# Mutating a minibinder against a putative lysozyme

The target is a putative lysozyme: MSKYLISIEDSIKDILSTPIGSRVMLPQYGSRLFELIDRRVNDEFRADLSYFVIEAVQRWEKRVQIDEVKLISLRDHKLSFKILLTNGKEIGVEI

The starting design is an 82-residue minibinder: GKEEREKRIEKAIEALRKRNPNVDEEKVRNLLNSLLESKEAYYKGKYVLKLLALGIEVRSLLNVLGISSKELVRFMKEAREQ

This is the structural model for those sequences.
Amino acid sequence: MSKYLISIEDSIKDILSTPIGSRVMLPQYGSRLFELIDRRVNDEFRADLSYFVIEAVQRWEKRVQIDEVKLISLRDHKLSFKILLTNGKEIGVEI
Amino acid sequence: GKEEREKRIEKAIEALRKRNPNVDEEKVRNLLNSLLESKEAYYKGKYVLKLLALGIEVRSLLNVLGISSKELVRFMKEAREQ
């Protein structure tokens, strides 16, 4: 990993794992994914997962866009999903 | 035109089939047609969210609608945060 430029993968993981409001100096930074932890997994959940990921990445990581978001699991307060990026990379994310 | 629209819809379904072969393609086709016929951001957003829940690729939606990612987010925001 280059210390001089955060990788796209590390940037996305940081964005998605940061609750909006948790950074004192930049409270808009992050994602709404933590709103999903207490919810039932249904079609609305899957839609909101995609929406929250696309919204956060579109706002904070300009080098790529999201092609697909796929839920893997929500178990024991851990939300696991995969993201396909426009650069061809697939990223596994857990929060 | 209708022919160009149909081609975009079929490409989106083909991409979906490759990654999600068990999806109800007729349901997806009906939702894509409803999306294209809707005129208000609120209803566009509702159809987009349903399609995403079924596993359609974001790129496919952008291509079908001819819009940017920013506009797609705006539609979804209108539907969810009414």
């Amino acid at each position: 990993m280059s210390k001089y430029l955060i990788s796209i993968e590390d940037s996305i993981k940081d964005i998605l794992s940061t609750p909006i409001g948790s950074r004192v100096m930049l409270p808009q930074y992050g994602s709404r994914l933590f709103e999903l932890i207490d919810r039932r997994v249904n079609d609305e959940f899957r839609a909101d997962l995609s929406y929250f990921v696309i919204e956060a990445v579109q706002r904070w990581e300009k080098r790529v866009q999201i092609d697909e978001v796929k839920l893997i699991s929500l178990r024991d307060h851990k939300l696991s999903f995969k993201i396909l990026l426009t650069n061809g990379k697939e990223i596994g994310v857990e929060i | 035109g209708k022919e160009e629209r149909e081609k975009r819809i079929e490409k989106a379904i083909e991409a979906l089939r490759k990654r999600n072969p068990n999806v109800d393609e007729e349901k997806v086709r009906n939702l894509l047609n409803s999306l294209l016929e809707s005129k208000e951001a609120y209803y566009k957003g509702k159809y987009v969210l349903k399609l995403l829940a079924l596993g359609i690729e974001v790129r496919s939606l952008l291509n079908v609608l001819g819009i940017s990612s920013k506009e797609l987010v705006r539609f979804m925001k209108e539907a969810r945060e009414q």

All structures and outcomes here are computed predictions, and none has been checked by experiment.

1. The first variant makes two mutations in the binder, V58→H and M76→V. V58, in helix 4, lies against target I54, I66 and D67 and shares a backbone hydrogen bond with D67, while M76, in helix 5, covers target Y51 and I54. The pair is computed to be strongly unfavorable, so the starting design remains the running best. No reliable binding mode emerges. Histidine may fit poorly and valine may be too short, but their effects cannot be separated.

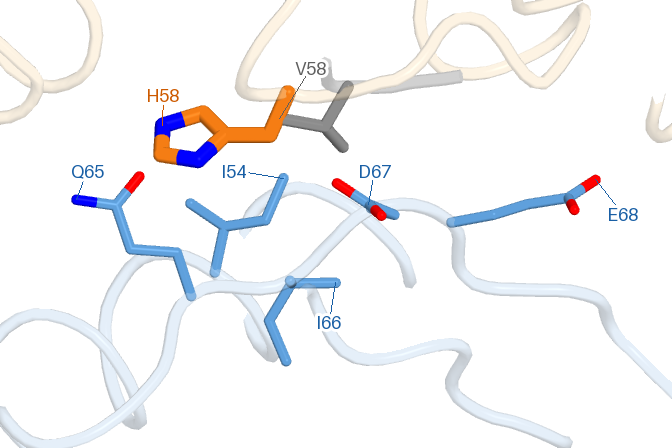
V58→H near target I54, I66 and D67, with the old side chain gray, the new one orange and target residues blue. The close-ups each come from a single predicted structure, whose polar contacts are dashed; the discussion ignores those that don't recur across predictions.

2. Next come L52→I in helix 3 and K70→R in helix 5. The leucine rests on target S50, and the lysine just grazes target Q58. The calculation strongly disfavors this variant. I52 only brushes target S50 and I54, the arginine adds nothing, and binder V73 loses its packing on target I54 and E55. Looser contact at S50 may unsettle the neighboring helix.

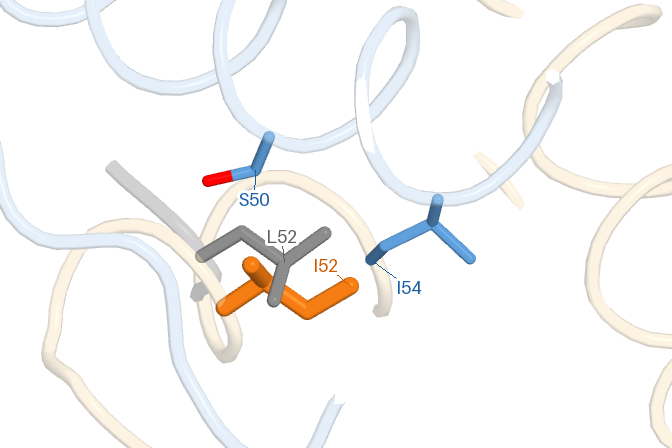
L52→I beside target S50 and I54.

3. Binder K70→R is now paired with R19→L. From helix 1, R19 forms salt bridges with target E68 and E90. The result is computed to be unfavorable. L19 hardly reaches target E68, and R70 sits near the like charge of target K62. Losing the salt bridges is a plausible cost, and repulsion may add to it.

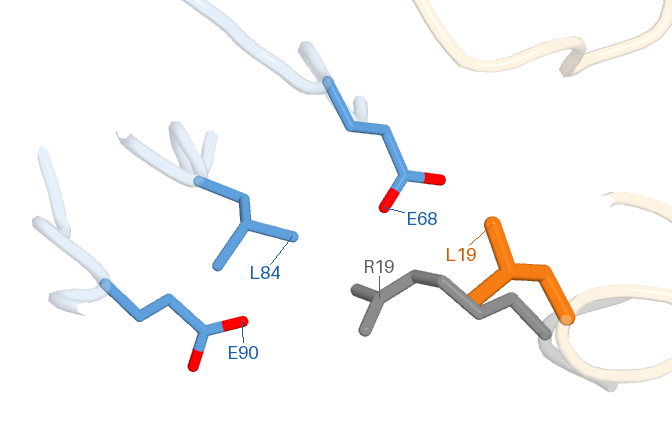
R19→L with target E68, L84 and E90.

4. V73→E and E81→M both alter helix 5. V73 contacts target I54 and E55, while E81 makes a salt bridge to target R32 and a hydrogen bond to target Y51. This combination is heavily disfavored by the calculation, which cannot place the binder with confidence. A carboxylate between hydrophobic I54 and acidic E55 is probably costly, and methionine cannot replace the salt bridge.

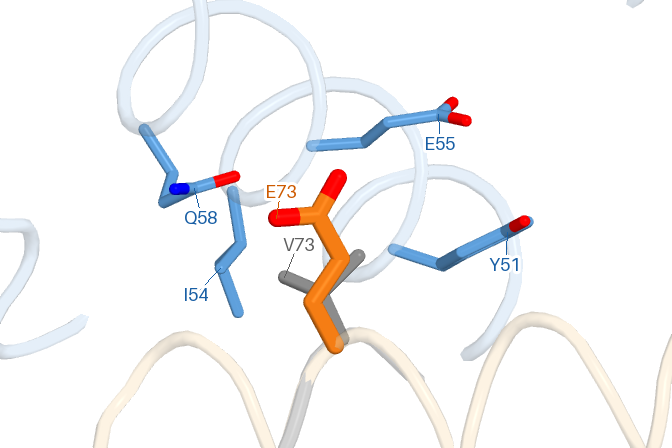
V73→E laid onto the earlier design's pose, near target I54, E55 and Q58.

5. This variant combines A53→G in helix 3 with R80→F in helix 5. A53 sits against target D43 and A47. R80 leans on target Y51 and pairs with target D48, close to the positive charge of target R39. The change is computed to be favorable, and both mutations enter the running best. F80 nestles among target R32, D48, Y51 and F52, while G53 makes only glancing contacts. Aromatic packing and relief of repulsion likely outweigh the lost salt bridge, though the glycine may also contribute.

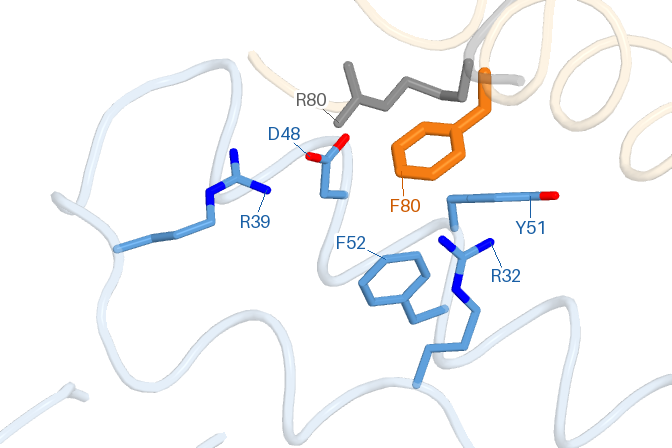
R80→F among target R32, R39, D48, Y51 and F52.

6. R19→Q replaces the arginine paired with target E68, and L49→I changes a helix 3 leucine resting on target A47. Together they are strongly disfavored by the calculation. Q19 hydrogen-bonds to target K70 instead, I49 scarcely meets A47, and binder F80 loses contact with target F52. The neutral hydrogen bond seems a poor return for a salt bridge and some packing.

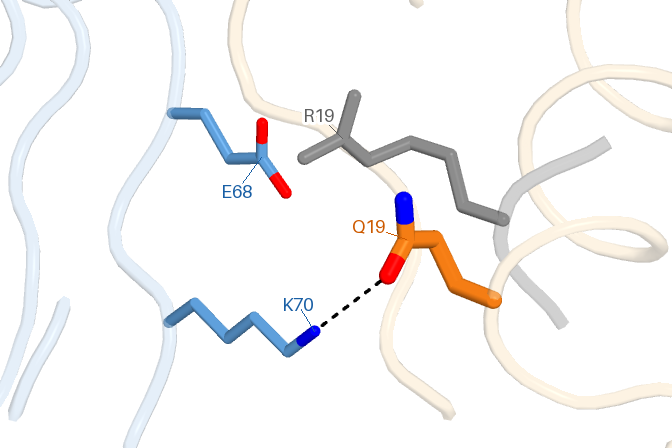
R19→Q near target E68 and K70.

7. The binder's L52, on target S50, and its K70, at the edge of target Q58, now take L52→A and K70→H. The variant is computed to be highly unfavorable, and no dependable complex is predicted. Alanine is probably too small to keep the S50 contact, although the histidine's share is unknown.

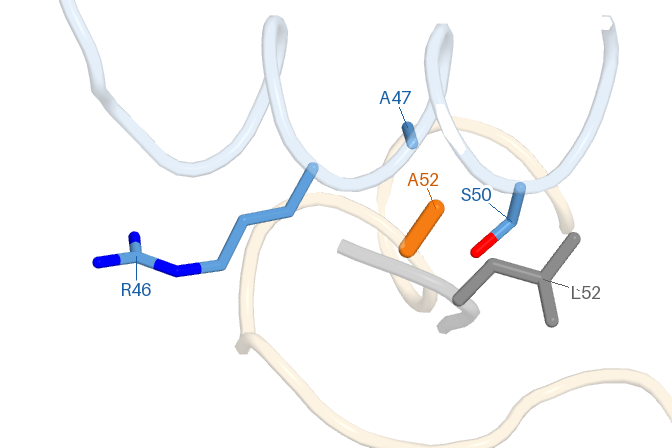
L52→A laid onto the earlier design's pose, beside target R46, A47 and S50.

8. S69→Y and V73→L lie a turn apart on helix 5. S69 only skims target I54, Q58 and Q65, whereas V73 presses on target I54, E55 and Q58. The calculation favors the pair, which is carried forward. Y69 spreads over target I54, Q58, Q65 and I66 and hydrogen-bonds to the I66 backbone, while L73 keeps only the Q58 contact. The tyrosine appears to fill space that serine left empty, but neither mutation is tested alone.

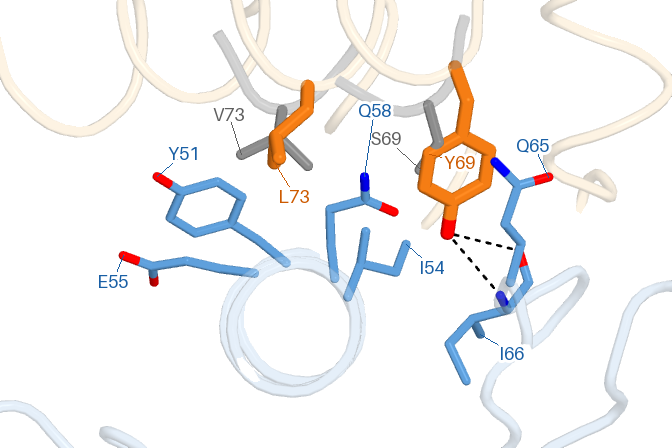
S69→Y and V73→L with target I54, E55, Q58, Q65 and I66.

9. L52→V and L73→I swap two leucines, touching target S50 and Q58 respectively, for β-branched residues. The computed effect is essentially neutral, and the running best is unchanged. V52 retains target S50, I73 reaches target I54 as well as Q58, and binder N20 gains hydrogen bonds to target E68 and K70. Binder Y69, however, leaves I54. Similar aliphatic residues seem tolerable when their own contacts survive.

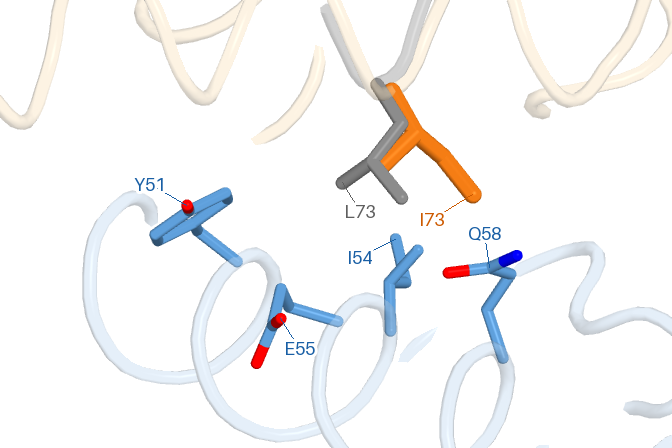
L73→I near target Y51, I54, E55 and Q58.

10. Here the mutations are G53→R and F80→L. G53 lightly touches target D43, R46 and A47, and F80 contacts target R32, D48, Y51 and F52. This variant is computed to be very unfavorable and has no trustworthy bound arrangement. Arginine may be crowded or repelled by R46, and leucine would offer the aromatic patch less surface.

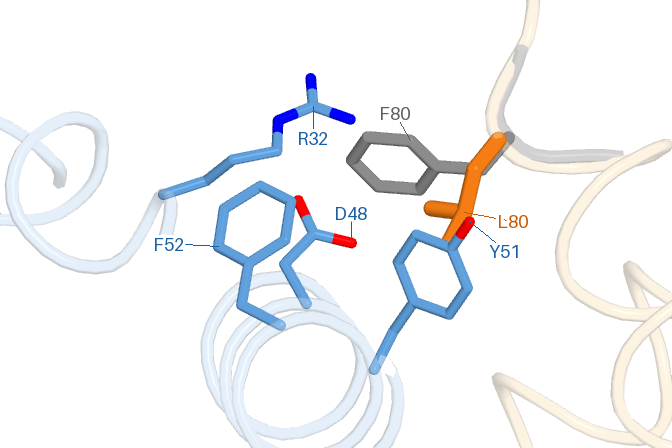
F80→L laid onto the earlier design's pose, among target R32, D48, Y51 and F52.

11. R59→Q changes a helix 4 arginine that packs and pairs with target D67, and Y69→R changes the tyrosine lying across target I54, Q58, Q65 and I66. The exchange is disfavored by the calculation. Both positions keep their backbone-mediated hydrogen bonds, and R69 takes over the salt bridge to D67, but it packs only against Q65. Relocating the charge apparently does not repay the lost packing.

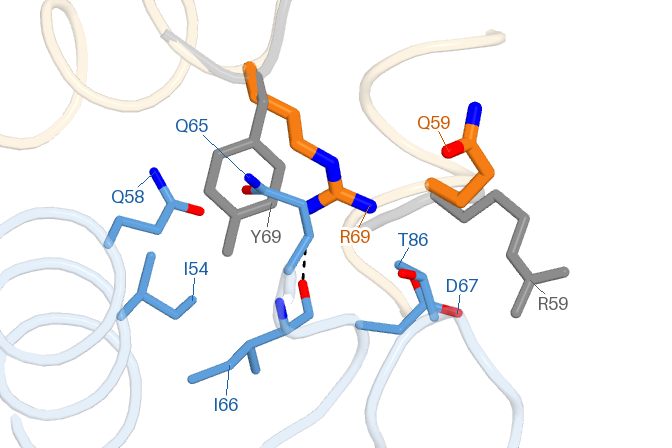
R59→Q and Y69→R with target I54, Q58, Q65, I66 and D67.

12. L72→F and K77→R are both in helix 5. L72 has no consistent target contact, and K77 only grazes target Y51. Computed to be favorable, this variant becomes the running best. F72 reaches target I54 as binder Y69 lets go of it, and R77 lies along target E55 in a salt bridge. Covering the hydrophobic residue and complementing its acidic neighbor could both help.

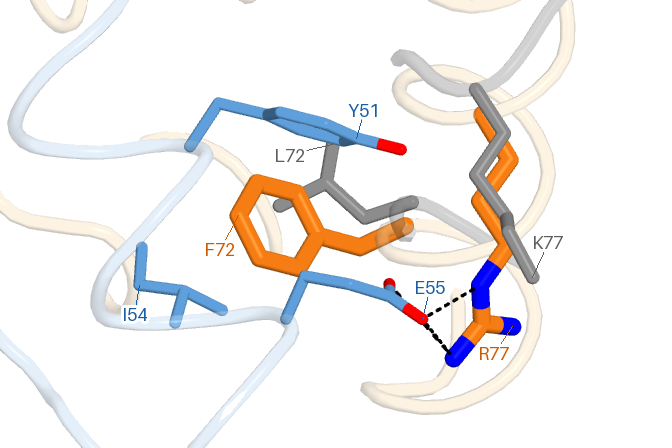
L72→F and K77→R beside target Y51, I54 and E55.

13. R19→H is combined with V58→K. R19 pairs with target E68, and V58 rests on target D67, backbone bonded to backbone. The calculation disfavors this by a wide margin and finds no convincing placement for the binder. Mostly neutral histidine would weaken the charge pair, and lysine may be too long for the valine's site.

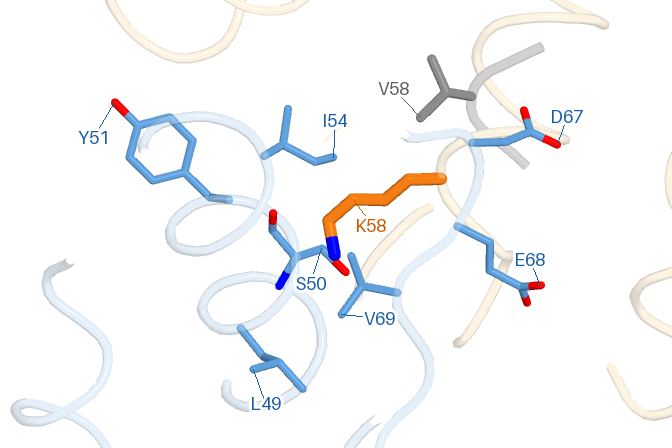
V58→K laid onto the earlier design's pose, near target S50, I54, D67 and E68.

14. E57→K and V58→R change adjacent binder residues. E57, in a loop, sits near the like charges of target D67 and E68, and V58 holds its contact with D67. The pair is computed to be strongly unfavorable. K57 lies against target E68 and L84, and R58 keeps the backbone bond while adding a salt bridge to D67. R58 also hydrogen-bonds to the backbone of target I66, but binder Y69 loses its hold there and binder F72 leaves target I54. The arginine may be displacing contacts more valuable than those it adds.

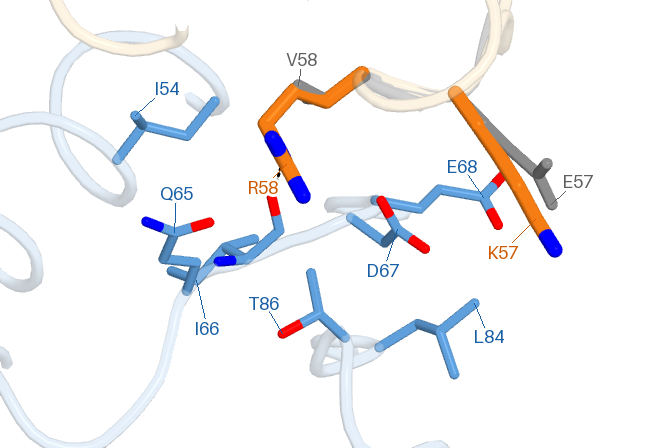
E57→K and V58→R with target I54, I66, D67, E68 and L84.

15. Helix 3 receives L49→K and G53→E. In the running best, L49 contacts target Y51 and G53 skims target D43, R46 and A47. The variant is sharply disfavored by the calculation, leaving the binder's position uncertain. Lysine would put charge into a hydrophobic contact, and glutamate may lack room or be repelled by D43.

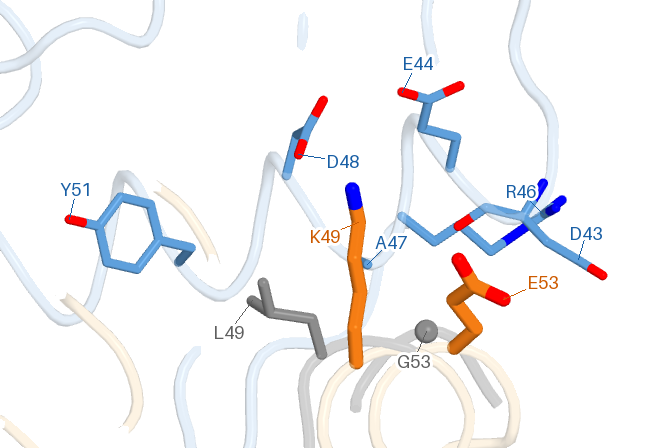
L49→K and G53→E near target D43, R46, A47 and Y51.

16. L49→W enlarges the residue on target Y51, while F72→L restores leucine where phenylalanine meets target I54. The outcome is computed to be highly unfavorable. The binder shifts, with W49 against target E44 and A47 and hydrogen-bonded to target D48. L72 makes no lasting contact, binder F80 leaves D48, and binder E81 loses target R32 and Y51. The bulky indole may push helix 5 out of position, with the loss of the F72 ring adding to the cost.

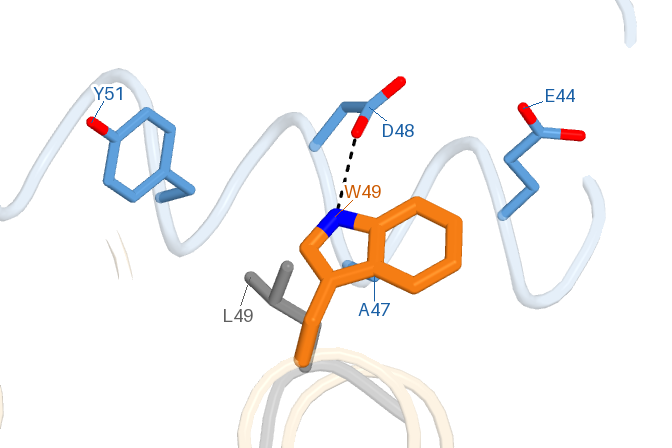
L49→W among target E44, A47, D48 and Y51.

The best design overall is variant 12, which carries A53→G, S69→Y, L72→F, V73→L, K77→R and R80→F. The calculation strongly favors it over the start and predicts its interface with confidence.

Its sequence is: GKEEREKRIEKAIEALRKRNPNVDEEKVRNLLNSLLESKEAYYKGKYVLKLLGLGIEVRSLLNVLGISYKEFLRFMREAFEQ

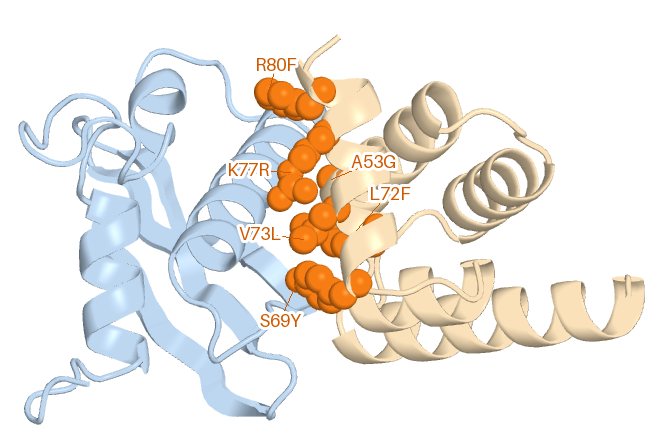
The whole final complex, with the target pale blue, the binder pale orange and side chains that differ from the start as orange spheres.

Against this target, the predictions favor a binder whose helix 5 presents large hydrophobic and aromatic side chains: Y69 on target Q65 and I66, F72 and M76 on target I54, and F80 on target Y51 and F52. Complementary charges surround them, with binder R19, R59, R77 and E81 meeting target E68, D67, E55 and R32 respectively. They also favor a compact valine at binder position 58, where the backbones hydrogen-bond, a very small residue at 53, and medium aliphatic residues at 49, 52 and 73.

Because the mutations come in pairs, each single-site preference is an inference. With that caution, the predictions argue against replacing binder R19, putting bulk or charge at binder positions 49, 53 and 58, placing an acid at 73, or gaining a salt bridge at the expense of the packing around target I54 and I66.